# Side-chain replacements in a minibinder against a Pseudomonas pyocin immunity protein

The site on this Pseudomonas pyocin immunity protein posed a problem of mixed chemistry: loops rich in methionine, leucine and proline lay beside strands bearing acidic and polar groups. A binder had to cover nonpolar surface without leaving buried charges unpaired.

Target sequence: MNQSIIDSWIERLGHPHASLVTLGHLQDIPLEVVFMGQESETATPQPGLELEFSTEPLILKCVHVNVIRTIPQDQPYQGTLPDRLQGLTTRKEVTEKFGLSPMSQPPLRMPTPLGDTGGWDVFAWENSNNVPTFVMFQYNTDLQVCDLAFFTEGI

Starting binder, a helical chain of 85 residues: LSEIQEEAIRKLQSIMGVKEKKFFKFLIEESKKEGKKKGKKPKSELQVIAEMVKEMYDQFDEEDKKLFEKFEKEVKEEEEEEEKR

Folding the sequences together gives this model.
């Protein structure tokens, strides 16, 4: 098994929302604005999986995967992760496999109910579609990987 | 948005990961639900950000603290000006 649904969405980074809907990859449901000043909109095709689109044009720029419940409303993704991520549950294991991150953030405390977080690491990700791609490993306070994001820059 | 507001938002975006940004969306939605129950206008996105920054304040370096203090002041002043109408 060499492709998960996550891998399928990673290959779709850089694709227009309209194309994804027309080809049947995504239902045409209303998108939601994510964060002021970022100009992006999101869709949730299944629990634990969120797709983020740039605005004008609507281009898939981030695939977010919730791995561990960190707030009560989280519904962790239950499917298969990409092969390269199998067995990686802690920051130590991530660092052992990928090396030191060229771009990271130390632990940050957020308001309740999210609370304390464990920071994040970003690495380059080789994407078969030739779009420059990165992976973010986001950690909880125990330095376990709680969220993953696959994204492209410049969109 | 003012220059201060844009700068503050960019700083937050630079330190927030995907979970933190998704959490902000959750805070906005909770503010809307609270407003509907009380029959009041929900907090603006700037007001939600200002409250979040206030709770996170002690984590910032001195330069960022000054930036966020100016941001919070502007948001409060804008809120007070609207209440005078």
């Amino acid at each position: 098994m060499n492709q998960s649904i996550i891998d399928s969405w990673i290959e779709r980074l850089g694709h227009p929302h309209a194309s994804l809907v027309t080809l049947g990859h995504l239902q045409d449901i209303p998108l939601e604005v994510v964060f002021m000043g970022q100009e992006s909109e999101t869709a949730t095709p299944q629990p634990g999986l969120e797709l983020e689109f740039s605005t004008e044009p609507l281009i898939l720029k981030c695939v977010h995967v919730n791995v561990i419940r960190t707030i009560p409303q989280d519904q962790p993704y239950q499917g298969t992760l990409p092969d390269r991520l199998q067995g990686l549950t802690t920051r130590k294991e991530v660092t052992e496999k990928f090396g030191l991150s060229p771009m990271s953030q130390p632990p940050l405390r957020m308001p309740t109910p999210l609370g304390d977080t464990g920071g994040w690491d970003v690495f380059a990700w080789e994407n078969s579609n030739n779009v420059p791609t990165f992976v973010m490993f986001q950690y909880n306070t125990d330095l376990q990987v709680c969220d993953l994001a696959f994204f492209t820059e410049g969109i | 948005l003012s220059e201060i507001q844009e700068e503050a938002i960019r700083k937050l975006q630079s330190i927030m990961g995907v979970k933190e940004k998704k959490f902000f969306k959750f805070l906005i939605e909770e503010s809307k639900k609270e407003g509907k129950k009380k029959g009041k206008k929900p907090k603006s996105e700037l007001q939600v950000i200002a409250e979040m920054v206030k709770e996170m304040y002690d984590q910032f370096d001195e330069e960022d603290k000054k930036l966020f203090e100016k941001f919070e002041k502007e948001v409060k002043e804008e809120e007070e000006e609207e209440e005078k109408r």

All structures and outcomes here were predictions, with no affinity measurement behind them. Each step made two binder replacements in the running best and was compared with it, so neither replacement could be judged alone.

## Step 1. Positions 15 and 55

Serine in place of Ile15, with tryptophan in place of Glu55, was predicted to be damaging. Ile15 had rested against target Gln105 and Leu108 and made a backbone hydrogen bond to target Trp120, whereas serine only grazed the surface. Trp55 lay on target Met110 and Pro111 but lacked the backbone bond to target Arg109, which also lost its salt bridge with binder Asp58.

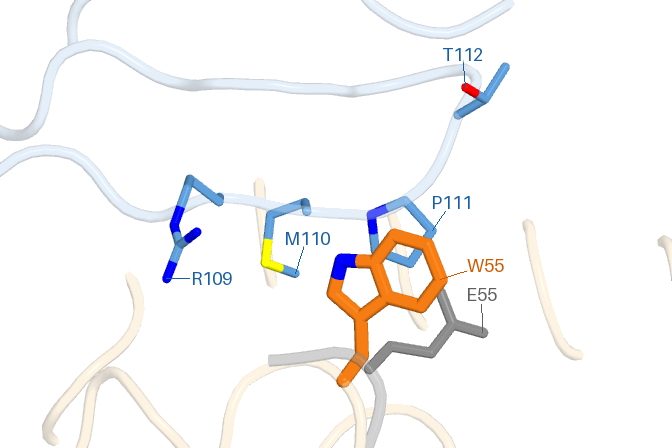
Tryptophan in place of Glu55 by target Arg109 to Thr112, with the old side chain gray, the new one orange and target residues blue. These views use one predicted model apiece and draw its polar contacts as dashes; the text counts only contacts that most of the models share.

## Step 2. Positions 13 and 20

Serine in place of Gln13 and aspartate in place of Glu20 were predicted to be tolerated, without gain, and were not kept. The shorter side chains held no lasting contact, giving up target Phe35 at position 13 and target Met110 and Gln138 at position 20. Those contacts appeared dispensable.

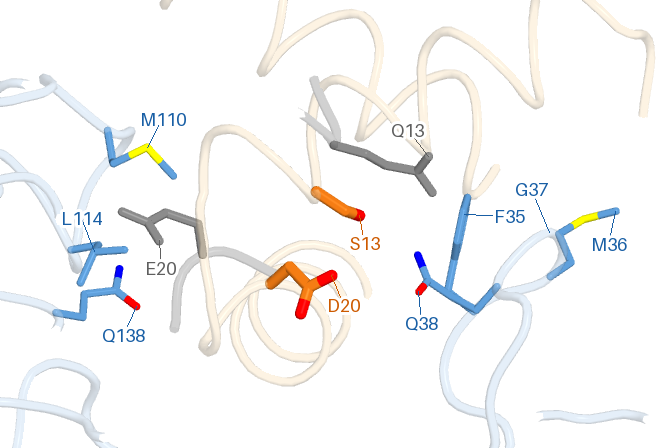
Serine in place of Gln13 and aspartate in place of Glu20, with target Phe35, Met110 and Gln138.

## Step 3. Positions 13 and 59

With histidine in place of Gln13 and leucine in place of Gln59, the design underperformed in silico. It could not be placed reliably on the target. Gln13 had touched target Phe35, and Gln59 had hydrogen-bonded to the backbone of target Arg109. Leucine's side chain cannot form that bond, one possible cause.

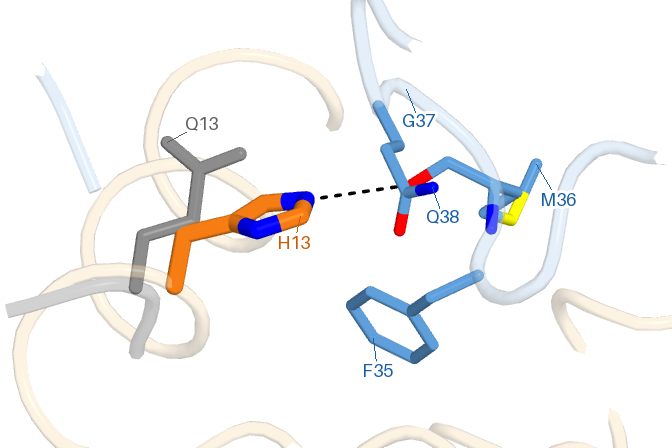
Histidine in place of Gln13 near target Phe35 to Gln38.

## Step 4. Positions 23 and 56

Arginine in place of Phe23, together with phenylalanine in place of Met56, was computed to be unfavorable. No dependable binding arrangement emerged. Phe23 had covered target Pro111 through Leu114, and Met56 had met target Leu108, Met110 and Pro111. A charge on this largely nonpolar loop, or a rigid ring replacing flexible methionine, may have spoiled the fit.

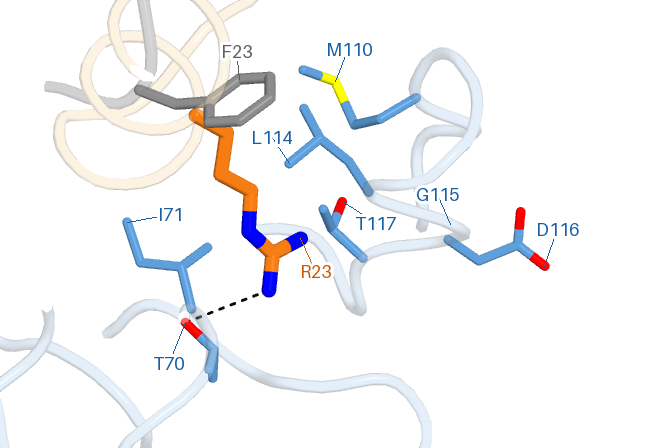
Arginine in place of Phe23 among target Ile71, Met110 and Leu114.

## Step 5. Positions 9 and 26

Glutamate in place of Ile9 and tyrosine in place of Phe26 were predicted to be advantageous, and the design became the running best. Tyr26 retained the ring's contacts with target Gln73 and Pro113 and added Pro72, plausibly bridging the two loops more fully. Glu9 only skimmed target Met36, where isoleucine had packed, but binder Leu12 took up that contact.

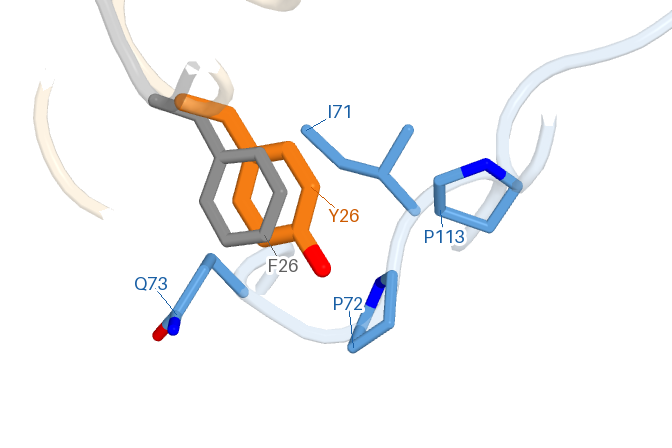
Tyrosine in place of Phe26 beside target Pro72, Gln73 and Pro113.

## Step 6. Positions 17 and 23

Alanine in place of Gly17, combined with alanine in place of Phe23, underperformed in silico. Phe23 had spanned target Ile71 and Met110 through Leu114, while alanine reached only Leu114. Ala17 met target Gln38, away from glycine's position near target Trp120, and the binder shifted. Lost nonpolar bulk or a less flexible binder loop could have been responsible.

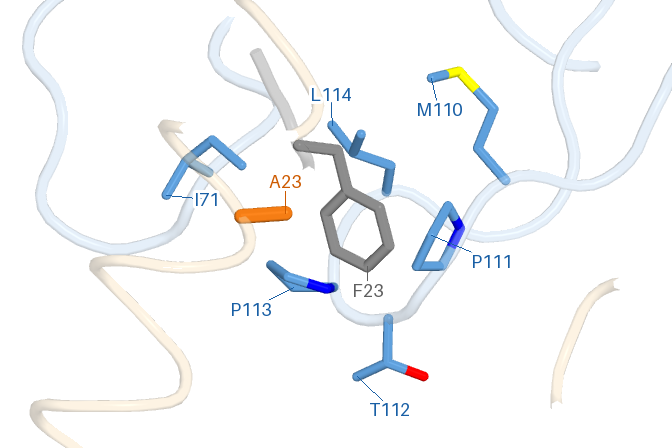
Alanine in place of Phe23 with target Ile71 and Met110 to Leu114.

## Step 7. Positions 18 and 45

The pairing of isoleucine in place of Val18 and tryptophan in place of Glu45 was computed to be unfavorable. Ile18 reproduced valine's contacts with target His64, Met136, Ala149 and Gln138, so the list of partners explained nothing there. Trp45 lay against target Met36 and Gly37 but gave up glutamate's packing on Phe35 and hydrogen bond to the Met36 backbone, a possible cost.

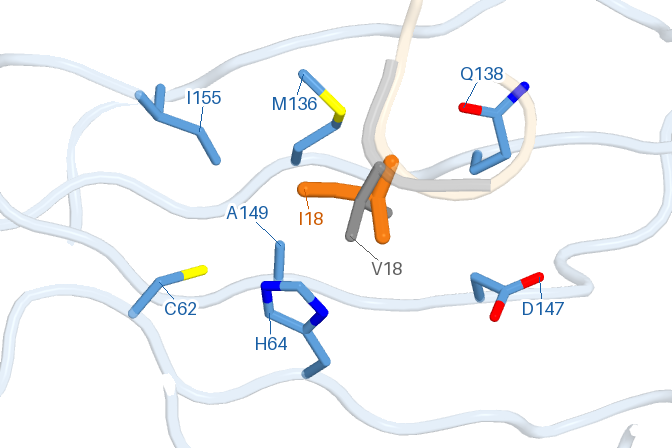
Isoleucine in place of Val18 among target His64, Met136, Gln138 and Ala149.

## Step 8. Positions 14 and 52

Histidine in place of Ser14 and valine in place of Met52 made no clear difference in silico and were set aside. Position 14 still only brushed target Gln105 and Trp120, and valine reached target Pro111 as methionine had. Binder Glu55 lost its backbone bond to target Arg109, suggesting that this bond was not essential.

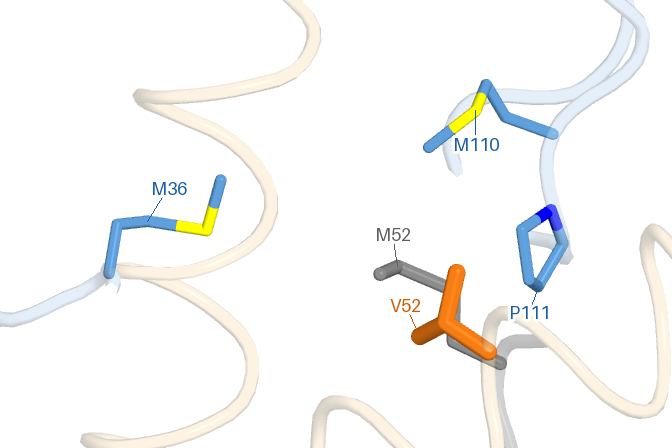
Valine in place of Met52 near target Met110 and Pro111.

## Step 9. Positions 9 and 15

Glutamine in place of Glu9, with valine in place of Ile15, was predicted to be tolerated, leaving the running best unchanged. Gln9 gained packing on target Met36 and a hydrogen bond to the Gly37 backbone. Val15 lost target Leu108 but, unlike the earlier serine, held Gln105 and the bond to Trp120. Gain and loss may have cancelled.

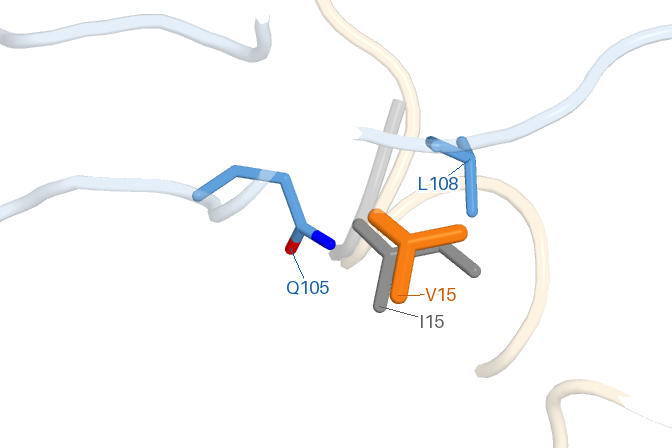
Valine in place of Ile15 beside target Gln105 and Leu108.

## Step 10. Positions 12 and 14

Aspartate in place of Leu12 and aspartate in place of Ser14 were predicted to be severely damaging. The model settled on no credible complex. Leu12 had packed against target Met36, a poor partner for a carboxylate, while Ser14 had been peripheral. Aspartate also favors helices poorly, so the pair may have weakened the binder's first helix.

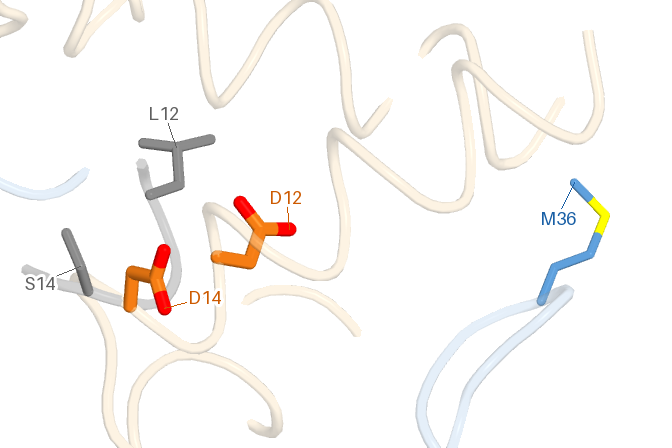
Aspartate in place of both Leu12 and Ser14, with target Met36.

## Step 11. Positions 22 and 23

Carrying glutamate in place of Lys22 and leucine in place of Phe23, the design outperformed the running best in silico and succeeded it. Leu23 kept target Ile71, Pro111, Pro113 and Leu114, while binder Met16 moved onto target Met110 and Pro111. Glu22 traded a salt bridge with target Asp74 for a backbone hydrogen bond to Gln73 and sat near the like-charged Glu50. Charge pairing therefore did not explain the gain, though repacking might have.

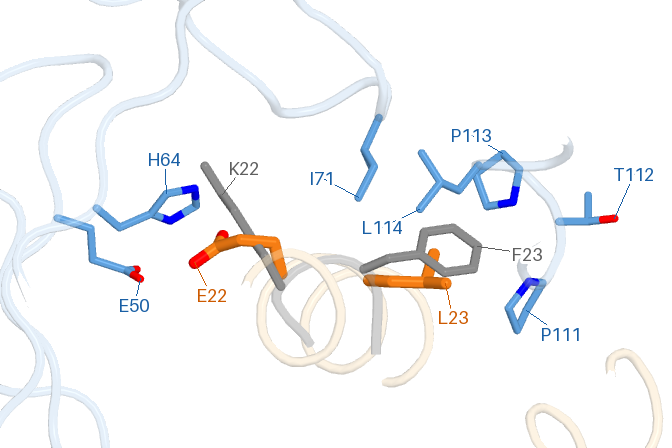
Glutamate in place of Lys22 and leucine in place of Phe23, with target Glu50, His64, Ile71 and Pro111 to Leu114.

## Step 12. Positions 16 and 21

Leucine in place of Met16 and asparagine in place of Lys21 were computed to be unfavorable. Leu16 kept target Met110 and the backbone bond to Gln138 but lost Pro111. Asn21 still touched target Val34, yet offered target Glu52 only a neutral hydrogen bond where lysine had formed a salt bridge, plausibly a poorer match for that acidic strand.

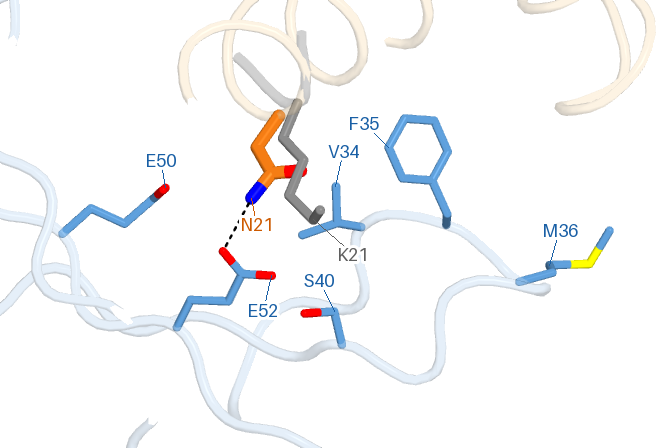
Asparagine in place of Lys21 near target Val34, Glu50 and Glu52.

## Step 13. Positions 26 and 55

Serine in place of Tyr26, alongside isoleucine in place of Glu55, underperformed in silico. Serine lost the ring's whole footprint on target Ile71, Pro72, Gln73 and Pro113. Ile55 packed along target Arg109 to Pro111 but lacked glutamate's hydrogen bonds to Thr112 and the backbone bond to Arg109. Either loss could have mattered.

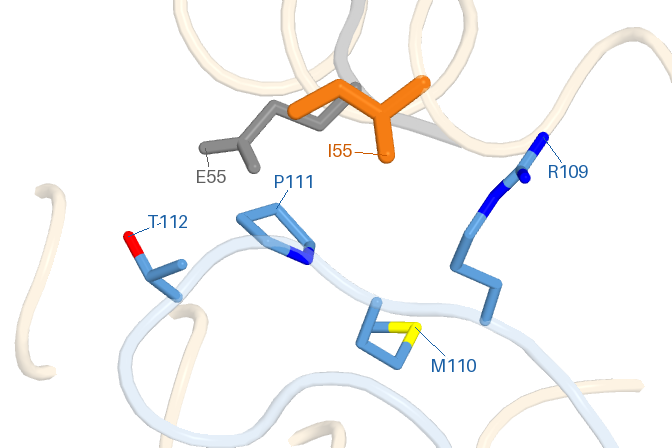
Isoleucine in place of Glu55 against target Arg109 to Thr112.

## Step 14. Positions 22 and 23

Threonine in place of Glu22 and isoleucine in place of Leu23 were computed to be neutral and were not adopted. Thr22 left target His64 and Glu50 for Ile71. Ile23 held target Pro111 and Leu114, exchanging Ile71 and Pro113 for Met110. The loop seemed to accept either branched nonpolar side chain.

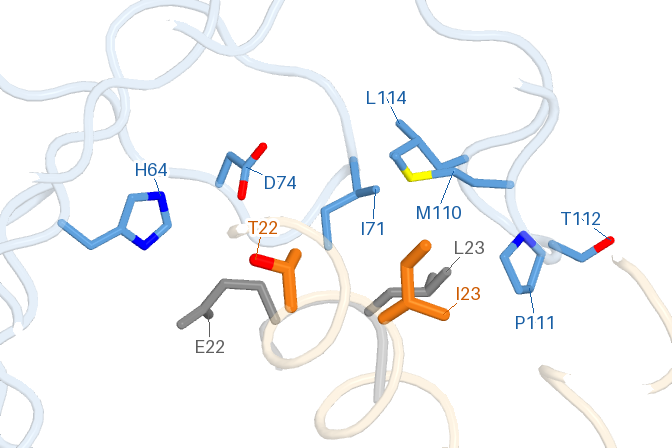
Threonine in place of Glu22 and isoleucine in place of Leu23, with target His64, Ile71, Met110, Pro111 and Leu114.

## Step 15. Positions 16 and 20

Alanine in place of Met16, with glycine in place of Glu20, was computed to be favorable and gave the new running best. Ala16 lost target Pro111 but preserved Met110 and the backbone bond to Gln138; Gly20 scarcely met target Met36, on which glutamate had rested. Binder Leu12, Ile15 and Leu23 gained target Met36, Leu108 and Met110, respectively. Removing bulk perhaps let these neighbors settle closer.

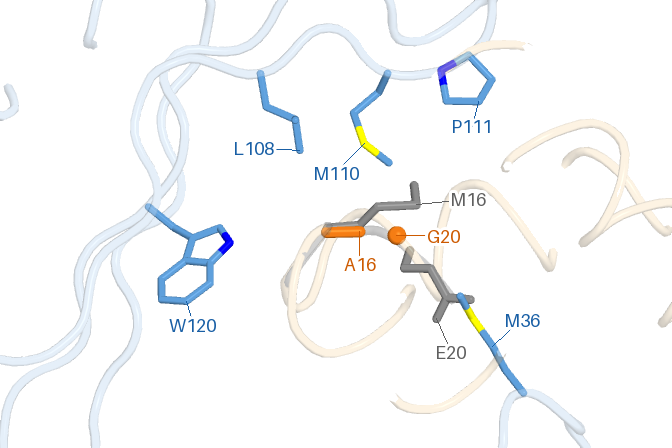
Alanine in place of Met16 and glycine in place of Glu20, among target Met36, Leu108, Met110 and Pro111.

## Step 16. Positions 6 and 13

Arginine in place of Glu6 and asparagine in place of Gln13 were predicted to be tolerated, with no benefit to carry forward. Position 6 stayed clear of the target. Asn13 made firmer contact with target Met36 than glutamine had, while binder Lys21 lost packing on target Val34 and Glu52.

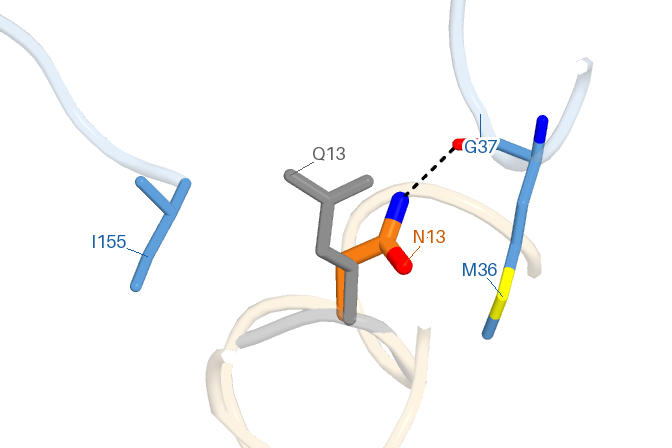
Asparagine in place of Gln13 near target Met36, Gly37 and Ile155.

## Step 17. Positions 6 and 28

With arginine in place of Glu6 and valine in place of Ile28, the design matched the running best in silico without displacing it. Neither position engaged the target steadily before or after, which probably explained why even a charge reversal mattered little.

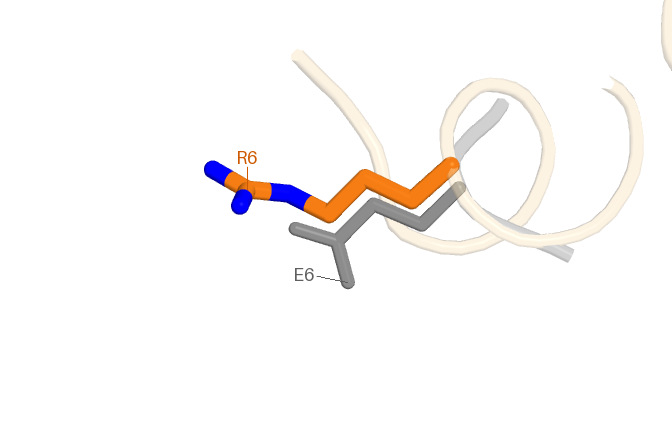
Arginine in place of Glu6, with no target residue near enough to draw.

## Step 18. Positions 27 and 29

Asparagine in place of Leu27 and lysine in place of Glu29 were predicted to be damaging. Position 27 only grazed target Thr112 in either form, and Lys29 came lightly against target Glu32 and Gln73, which explained little. Indirect effects were possible: binder Glu22 moved from target Glu50 toward the acidic Asp74 and Asp147, and binder Ile15 and Val18 lost target Leu108 and Met136, respectively.

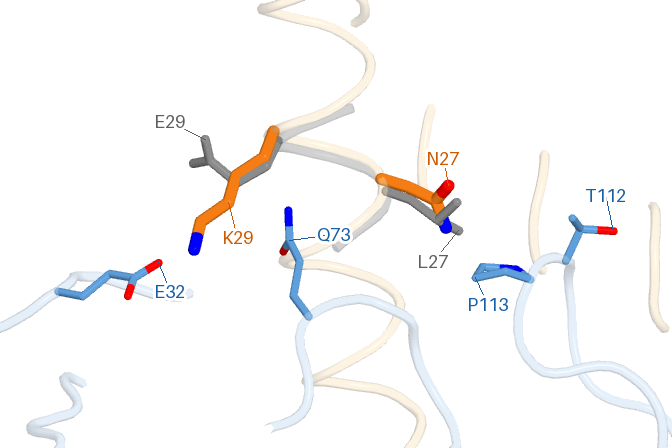
Asparagine in place of Leu27 and lysine in place of Glu29, with target Glu32, Gln73, Thr112 and Pro113.

## The resulting design and what the predictions favored

The best design came from step 15 and combined the replacements of steps 5, 11 and 15: Glu9, Ala16, Gly20, Glu22, Leu23 and Tyr26. It far outperformed the start in silico, with a confidently modelled interface.

Final binder: LSEIQEEAERKLQSIAGVKGKELFKYLIEESKKEGKKKGKKPKSELQVIAEMVKEMYDQFDEEDKKLFEKFEKEVKEEEEEEEKR

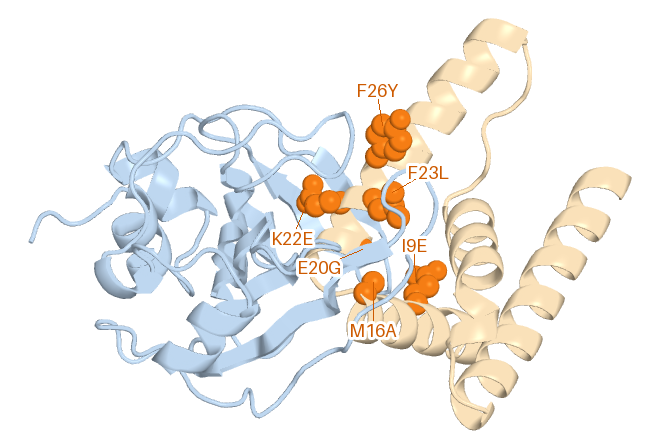
The final complex, with the target pale blue, the binder pale orange and side chains differing from the start as orange spheres.

The predictions favored nonpolar cover for the target's loops: leucine or isoleucine at binder position 23, tyrosine at 26 across target Pro72 and Pro113, and leucine at 12 on target Met36. Binder Ile15, Met52 and Met56 completed the packing along target Leu108 to Pro111, with valine tolerated at 15 or 52. Small residues at 16 and 20 were favored together.

On the target's strands, binder Val18 lay against His64, Met136 and Ala149, and the binder backbone at 16, 18 and 19 hydrogen-bonded to Gln138. Binder Lys19 paired with target Asp74 and Asp147, Lys21 with target Glu52, and Lys25 with target Glu50, while binder Glu55, Asp58 and Gln59 engaged target Arg109. Of these, Lys19, Lys25 and Asp58 were never replaced, so their value rested on modelled contacts alone.

With the caution that all were tested in pairs, the predictions argued against charge at binder positions 12 and 23, very small side chains at 15, 23 and 26, and nonpolar or neutral substitutes for the polar contacts at 21, 45, 55 and 59.